Mutational analysis of an antibody Fv against a gammaproteobacterial zinc resistance-associated protein

Target sequence: MDYLAEKVSDKLEFNQQQDEQWKQLLGDVKQIRDSMREKHESTRTMVIEELKSDQLDEAKLLMALEQHQQTINESFRTLLPKINELHATLTPEQKDKLVAWLEKHHERGNGFMH

Starting Fv: VH: QVQLQESGPGLVKPSETLSLTCTVSGFLVSDDDWHWVRQAPGKGLEWLGVIFTGGKTNYNTPFTSRLTISVDTSKNQFSLKLSSVTAADTAVYYCAREYDIALDHWGQGTLVTVSS VL: EIVLTQSPDFQSVTPKEKVTITCRASQSVGTVLHWYQQKPDQSPKLLIKHASTLESGIPSRFSGSGSGTDFTLTINSLEAEDAATYYCQQMQRFPFTFGQGTKLEIK

A model of the two together, with the target as the first chain:
Amino acid sequence: MDYLAEKVSDKLEFNQQQDEQWKQLLGDVKQIRDSMREKHESTRTMVIEELKSDQLDEAKLLMALEQHQQTINESFRTLLPKINELHATLTPEQKDKLVAWLEKHHERGNGFMH
Amino acid sequence: QVQLQESGPGLVKPSETLSLTCTVSGFLVSDDDWHWVRQAPGKGLEWLGVIFTGGKTNYNTPFTSRLTISVDTSKNQFSLKLSSVTAADTAVYYCAREYDIALDHWGQGTLVTVSS
Amino acid sequence: EIVLTQSPDFQSVTPKEKVTITCRASQSVGTVLHWYQQKPDQSPKLLIKHASTLESGIPSRFSGSGSGTDFTLTINSLEAEDAATYYCQQMQRFPFTFGQGTKLEIK
């Protein structure tokens, strides 16, 4: 588990069930990030080959953009239900801690979650 | 201005417990996460552990059975205890503040020598 | 455990020259990679946080770049006061680890 993830669990004092849901959510985020990196490398390779050609294929480049947009949309459709499920388990006290933590970082000019 | 100052005995006998305290000024010890790092003479930096504001700790693997990090909020201090020390534990010990997932303030360090 | 390997271990450099130090991680650390400077008999000092963000009060001749596994610290015009040992550190995942250090000396 990444350190930022450990800090969230610690600051909000997640119980065992919340930690399990948090780990599942982070697993999905990791899968999406890995898929996006693979797509980025594939697109990078394609762009390099297009730059070597006599003419850029505008349709091919536009299709790559549309595929990235679709991947982003599918990622949100996967993540939002799980975010909502975890949020629904938060006690009022945990929500207050989250808001206080975010406000503390905002006041200090800290962009830790950017 | 944030200042961290390590204190404790400079000499510890083998098999005994090394005990250090970090006194914090300029910040509240209850507001941040605090680390211990050490450096054997002529060697590199070794992370020992962290204590979170909620009291939870995480220790580097070799130290999980010997290391205890704790906080005293009334004195604005945090502490390190390392049990069953050997000559391999001779090092300069640093306390450090974590801010934005980086160690932005360090104490000046204190040498602890383990010798009979 | 994520091993950080710095290169070179040691470099003797002439003032005003550009110096490049690398840090390679055995597995991805994202951008959670920091650079510290340690002068003789002093504590480490944070120079660069999160791969590329210059810490307040650090001269602009220092810069950092990289993500994932390959990171670089650059000193664009070396000053005599920059003679020190430089460490990279990851805080992406427990246990936190440092590189072995790169010692810079003035020629």

The Fv sits mainly against the N-terminal helix of the zinc resistance-associated protein. This region presents Tyr3 and Leu4 among acidic Asp2, Glu6 and Asp10 and basic Lys7 and Lys11, with target Lys104 and Arg108 nearby. Antibody residues are labelled heavy or light and numbered sequentially along each chain. All structures and outcomes are computational predictions, not measurements. Each trial mutates the best design so far, the incumbent.

1. The heavy isoleucine 101 to valine variant is predicted to lose affinity. In CDR-H3, isoleucine rests against target Tyr3, Leu4 and Lys7, whereas the shorter valine reaches only Tyr3. Reduced hydrophobic coverage is a likely cause, and the salt bridge from light Arg93 to target Asp2 also disappears.

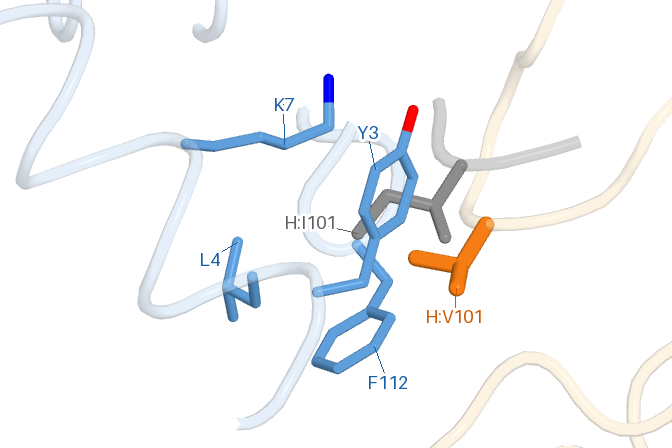
Heavy isoleucine 101 (gray) to valine (orange), with target Tyr3, Leu4, Lys7 and Phe112 (blue). Here and below, any dashes link polar atoms that lie close in one sampled model; the description keeps to bonds found in a majority of the models.

2. In the modelled complex, heavy aspartate 33 to arginine is an affinity-reducing mutation. The CDR-H1 aspartate forms salt bridges with target Lys7 and Lys11. The variant cannot be placed reliably, but a bulky cation plausibly suits these lysines poorly.

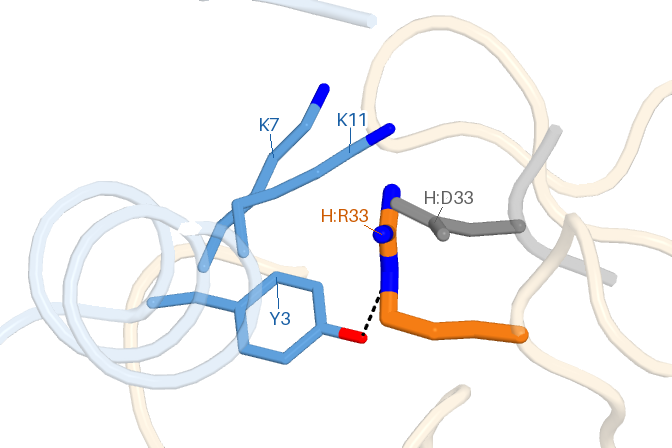
Heavy aspartate 33 to arginine, with target Tyr3, Lys7 and Lys11.

3. Heavy aspartate 100 to lysine: predicted binding holds steady. The CDR-H3 aspartate only grazes target Phe112, while lysine lies against target His105. This lightly engaged position appears to tolerate charge reversal, and the incumbent stays.

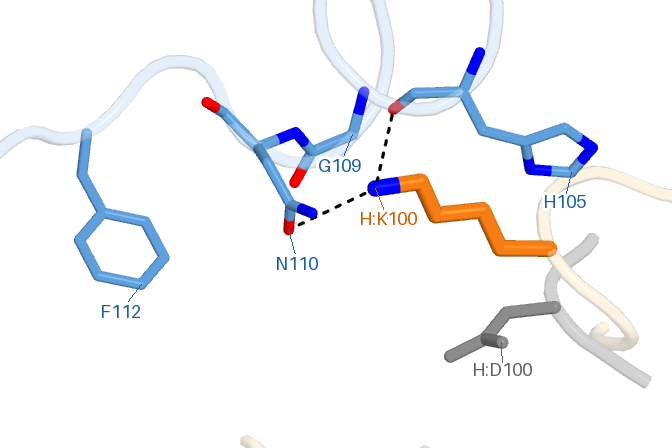
Heavy aspartate 100 to lysine, with target His105, Asn110 and Phe112.

4. With heavy aspartate 31 to leucine, heavy aspartate 33 to serine and light phenylalanine 94 to tyrosine, the Fv is expected to bind much as before. The backbone hydrogen bond of heavy residue 31 moves from target Lys104 to Lys11, and heavy Ser33 replaces the salt bridges with a hydrogen bond to target Lys7. In CDR-L3, light Tyr94 preserves the ring packing and adds a hydrogen bond to target Glu6. Gains and losses may cancel, and none of the mutations is kept.

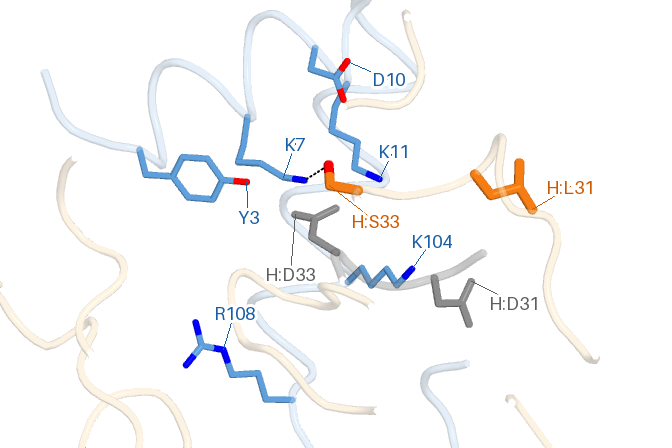
Heavy aspartate 33 to serine and aspartate 31 to leucine, with target Lys7, Lys11 and Lys104.

5. Heavy threonine 53 to leucine is computed to be neutral for binding. The CDR-H2 threonine hydrogen-bonds to target Lys11, whereas leucine finds no stable partner. That bond seems dispensable here, and the incumbent stands.

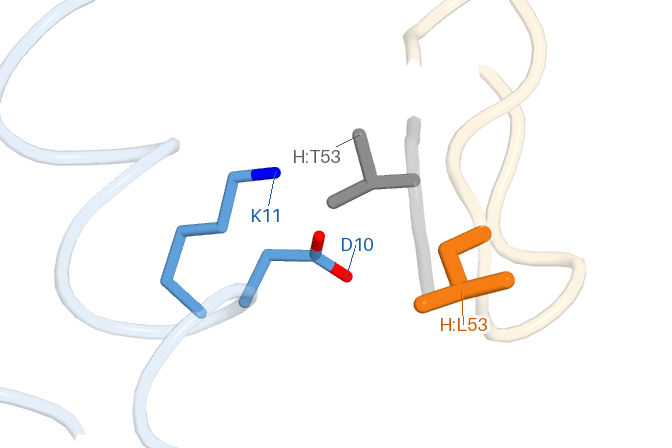
Heavy threonine 53 to leucine, with target Asp10 and Lys11.

6. The heavy glutamate 98 to serine variant keeps its predicted affinity and is not adopted. This CDR-H3 position still hydrogen-bonds to target Tyr3, but gives up its packing there and its salt bridge to target Lys7. New contacts from heavy Asp33 and Phe52 may compensate.

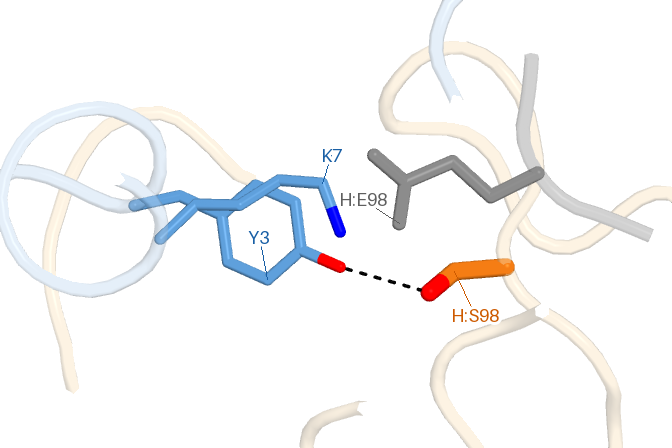
Heavy glutamate 98 to serine, with target Tyr3 and Lys7.

7. Together, heavy aspartate 32 to glutamine, phenylalanine 52 to lysine and tyrosine 99 to histidine are modelled as affinity-neutral. Heavy residue 52 exchanges packing against target Tyr3 and Asp10 for a salt bridge to Asp10. Heavy His99 engages target Arg108 more closely than tyrosine does, while heavy residue 32 still only brushes it. Charge pairing may offset the lost aromatic contact, and the incumbent remains.

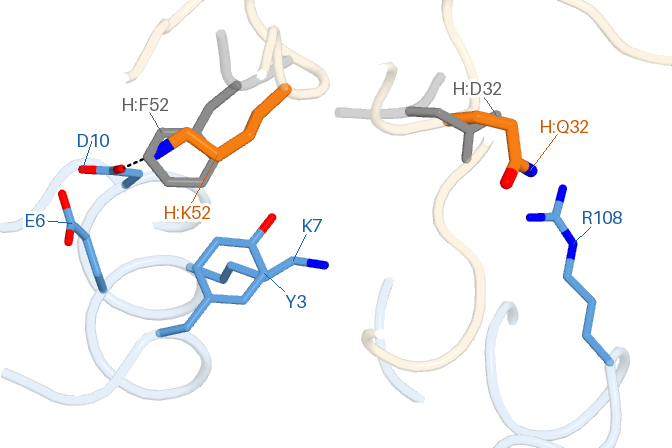
Heavy phenylalanine 52 to lysine and aspartate 32 to glutamine, with target Tyr3, Asp10 and Arg108.

8. Heavy aspartate 33 to threonine: predicted binding improves, and the variant becomes the incumbent. Threonine forfeits the salt bridges to target Lys7 and Lys11 and only skims Tyr3 and Lys7. Heavy Thr53 also loses its hydrogen bond. Heavy Arg97 no longer lies close to target Arg108, which may ease repulsion, but the contacts do not clearly explain the gain.

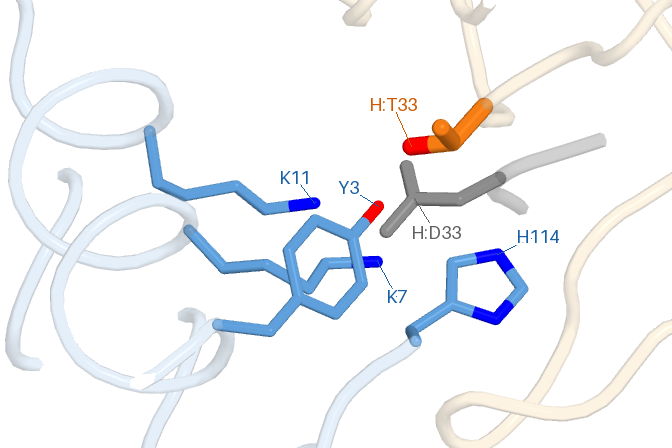
Heavy aspartate 33 to threonine, with target Tyr3, Lys7 and Lys11.

9. With heavy threonine 33 to glutamate, valine 50 to glutamine and glycine 54 to serine, the Fv is expected to bind more tightly. Heavy Glu33 lies along target Lys7 and restores salt bridges to Lys7 and Lys11. In CDR-H2, heavy Gln50 turns a marginal contact with target Tyr3 into a hydrogen bond, and heavy Ser54 adds a side-chain hydrogen bond to the backbone one with target Asp10. Better polar pairing probably helps, though no single mutation can be credited. All three are carried forward.

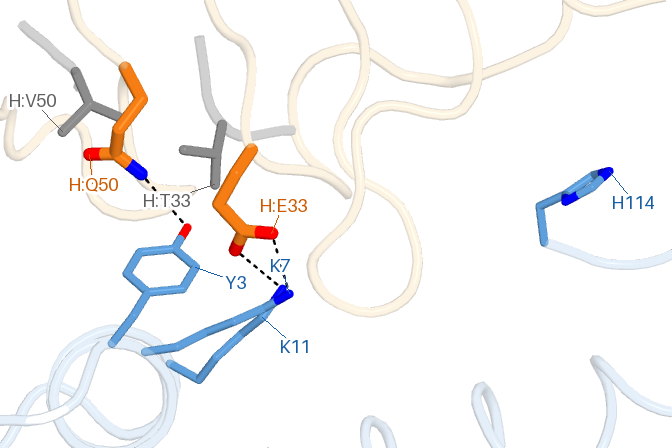
Heavy threonine 33 to glutamate and valine 50 to glutamine, with target Tyr3, Lys7 and Lys11.

10. Heavy threonine 53 to alanine is computed to be unfavorable for binding. Threonine now only grazes target Asp10 and Lys11, and alanine makes no lasting contact. Because leucine also lacks contacts yet is tolerated in the starting design, the cost may be indirect: heavy Ser54 loses its backbone bond to target Asp10, and heavy Glu33 its packing against target Lys7.

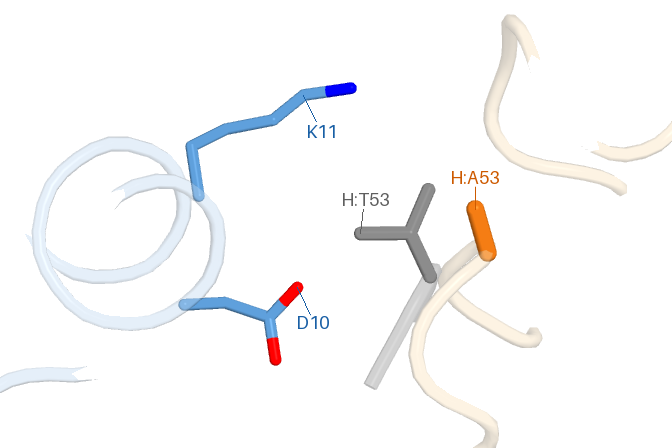
Heavy threonine 53 to alanine, with target Asp10 and Lys11.

11. The light glutamate 55 to glutamine variant is predicted to keep its affinity. Neither side chain at this CDR-L2 position engages the target consistently, so its charge probably matters little. The incumbent is unchanged.

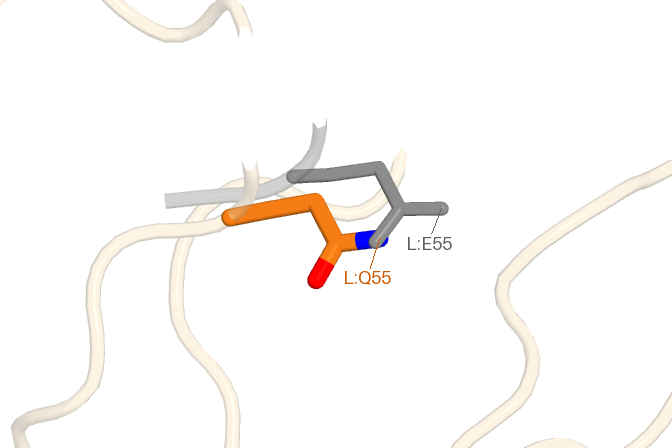
Light glutamate 55 to glutamine, with no target residue near enough to draw.

12. In combination, heavy serine 54 to histidine, heavy isoleucine 101 to threonine and light arginine 93 to tyrosine are modelled as affinity-reducing. Histidine leans on target Asp10 and Glu13 without serine's hydrogen bonds. Threonine gains a hydrogen bond to target Lys7 but leaves Leu4, and tyrosine replaces the salt bridge to target Asp2 with packing. Any of these exchanges could contribute.

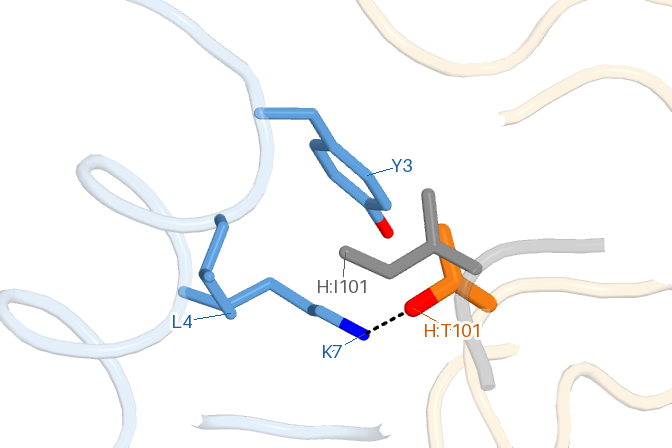
Heavy isoleucine 101 to threonine, with target Tyr3, Leu4 and Lys7.

13. Heavy glutamine 50 to threonine: predicted binding stays level with the incumbent, which is retained. The hydrogen bond to target Tyr3 gives way to a faint contact, suggesting that this bond is not the main source of the gain in trial 9.

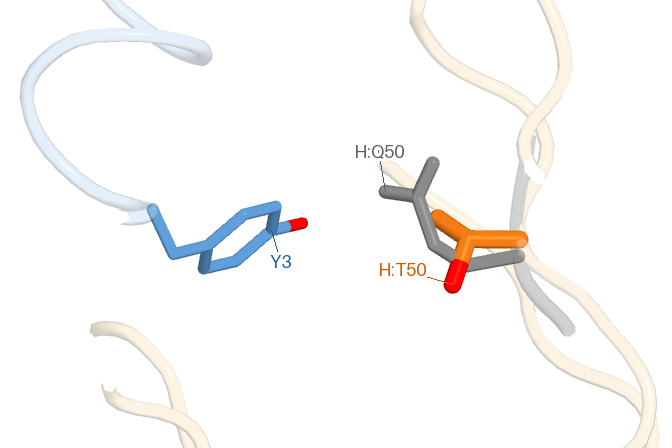
Heavy glutamine 50 to threonine, with target Tyr3.

14. With heavy aspartate 32 to glutamate, heavy glutamate 33 to glutamine and light phenylalanine 96 to arginine, the Fv is expected to bind far less tightly. No dependable structure emerges. In the incumbent, heavy Asp32 only brushes target Lys104 and Arg108, but heavy Glu33 pairs with target Lys7 and Lys11, and light Phe96 rests on target Tyr3. Removing that acid and putting a charge beside Tyr3 are both plausible causes.

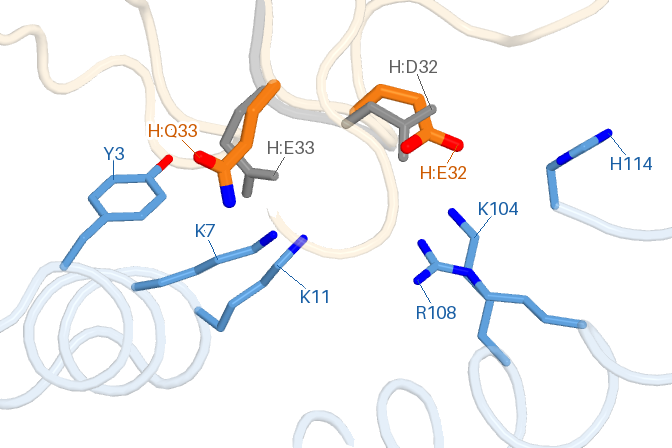
Heavy glutamate 33 to glutamine and aspartate 32 to glutamate, overlaid on the incumbent's pose, with target Lys7, Lys11, Lys104 and Arg108.

15. The combination of heavy histidine 35 to leucine, serine 54 to lysine and isoleucine 101 to asparagine is computed to be strongly unfavorable. Leucine loses histidine's slight contact with target Tyr3. Lysine gains a salt bridge to target Glu13, but drops the side-chain bond to Asp10 and approaches the like-charged target Lys97. Asparagine keeps target Tyr3 but loses Leu4, as valine and threonine do, which suggests a shared liability.

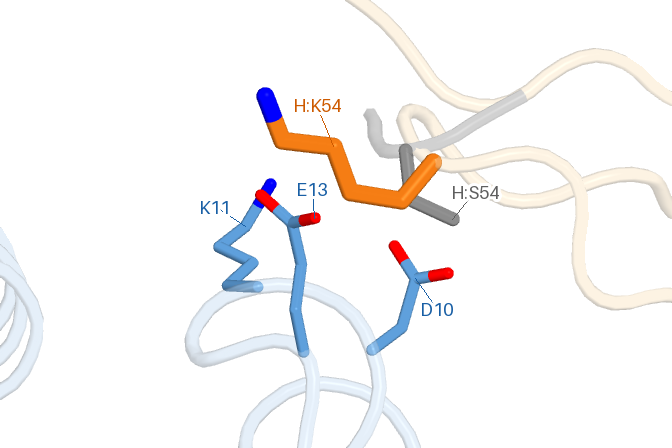
Heavy serine 54 to lysine, with target Asp10, Lys11 and Glu13.

16. The heavy tyrosine 99 to aspartate variant is predicted to gain affinity and becomes the incumbent. The CDR-H3 tyrosine lies against target Arg108 and His114, whereas aspartate forms a salt bridge with Arg108 and a hydrogen bond to target Asn110. Neighbouring heavy Asp100 also gains contacts with target His105, Asn110 and His114. A small acid appears to suit this basic, polar patch better than a ring.

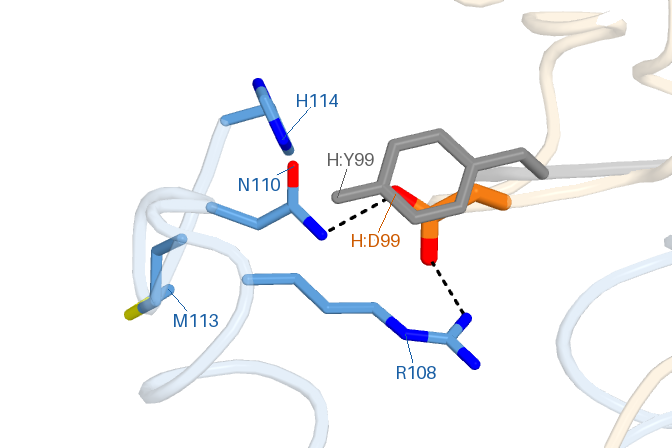
Heavy tyrosine 99 to aspartate, with target Arg108, Asn110 and His114.

17. In the modelled complex, heavy aspartate 99 to glycine is an affinity-reducing mutation. Glycine loses the bonds to target Arg108 and Asn110, and heavy Asp100 releases target His114. The benefit of aspartate therefore seems to involve its carboxylate, beyond the simple removal of bulk.

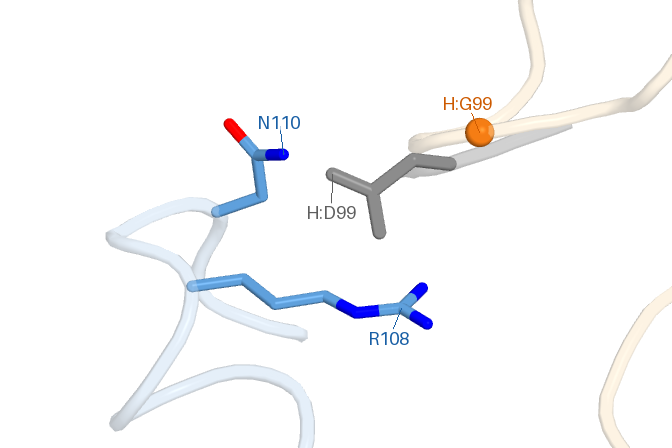
Heavy aspartate 99 to glycine, with target Arg108 and Asn110.

The best design overall is that of trial 16: VH: QVQLQESGPGLVKPSETLSLTCTVSGFLVSDDEWHWVRQAPGKGLEWLGQIFTSGKTNYNTPFTSRLTISVDTSKNQFSLKLSSVTAADTAVYYCAREDDIALDHWGQGTLVTVSS VL: EIVLTQSPDFQSVTPKEKVTITCRASQSVGTVLHWYQQKPDQSPKLLIKHASTLESGIPSRFSGSGSGTDFTLTINSLEAEDAATYYCQQMQRFPFTFGQGTKLEIK

It carries heavy aspartate 33 to glutamate, valine 50 to glutamine, glycine 54 to serine and tyrosine 99 to aspartate, with the light chain unchanged. Its predicted binding is far better than that of the starting Fv, and its interface is modelled with moderate confidence.

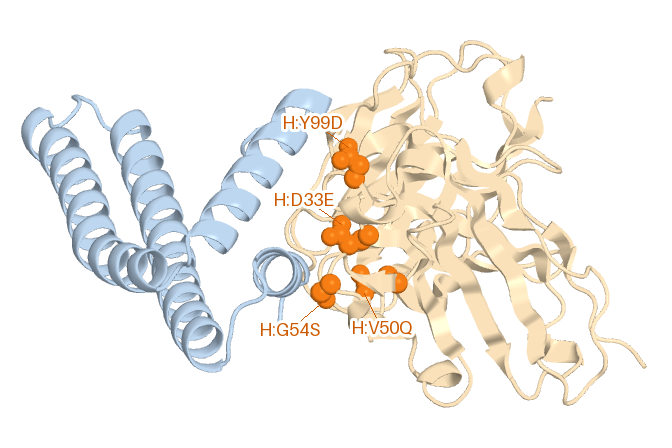
The final complex, with the target pale blue, the Fv pale orange and the mutated side chains as orange spheres.

The predictions favor a hydrophobic core around target Tyr3, supplied by heavy Phe52 and Ile101 and light Phe94 and Phe96, with light Gln92 hydrogen-bonding to target Asp2 and Tyr3. Heavy position 101 appears to need a nonpolar side chain long enough to reach target Leu4. Around this core they favor aspartate at heavy 99, facing target Arg108 and Asn110. Serine at heavy 54, facing target Asp10, and glutamate at heavy 33, facing target Lys7 and Lys11, are supported only as part of a group, and threonine's advantage over aspartate at heavy 33 shows that a salt bridge is not automatically beneficial. The predictions disfavor arginine at heavy 33, alanine at heavy 53, glycine in place of heavy Asp99 and a shorter side chain at heavy 101. On the weaker evidence of combined mutations, they also disfavor bulky residues at heavy 54, polar ones at heavy 101 and arginine at light 96.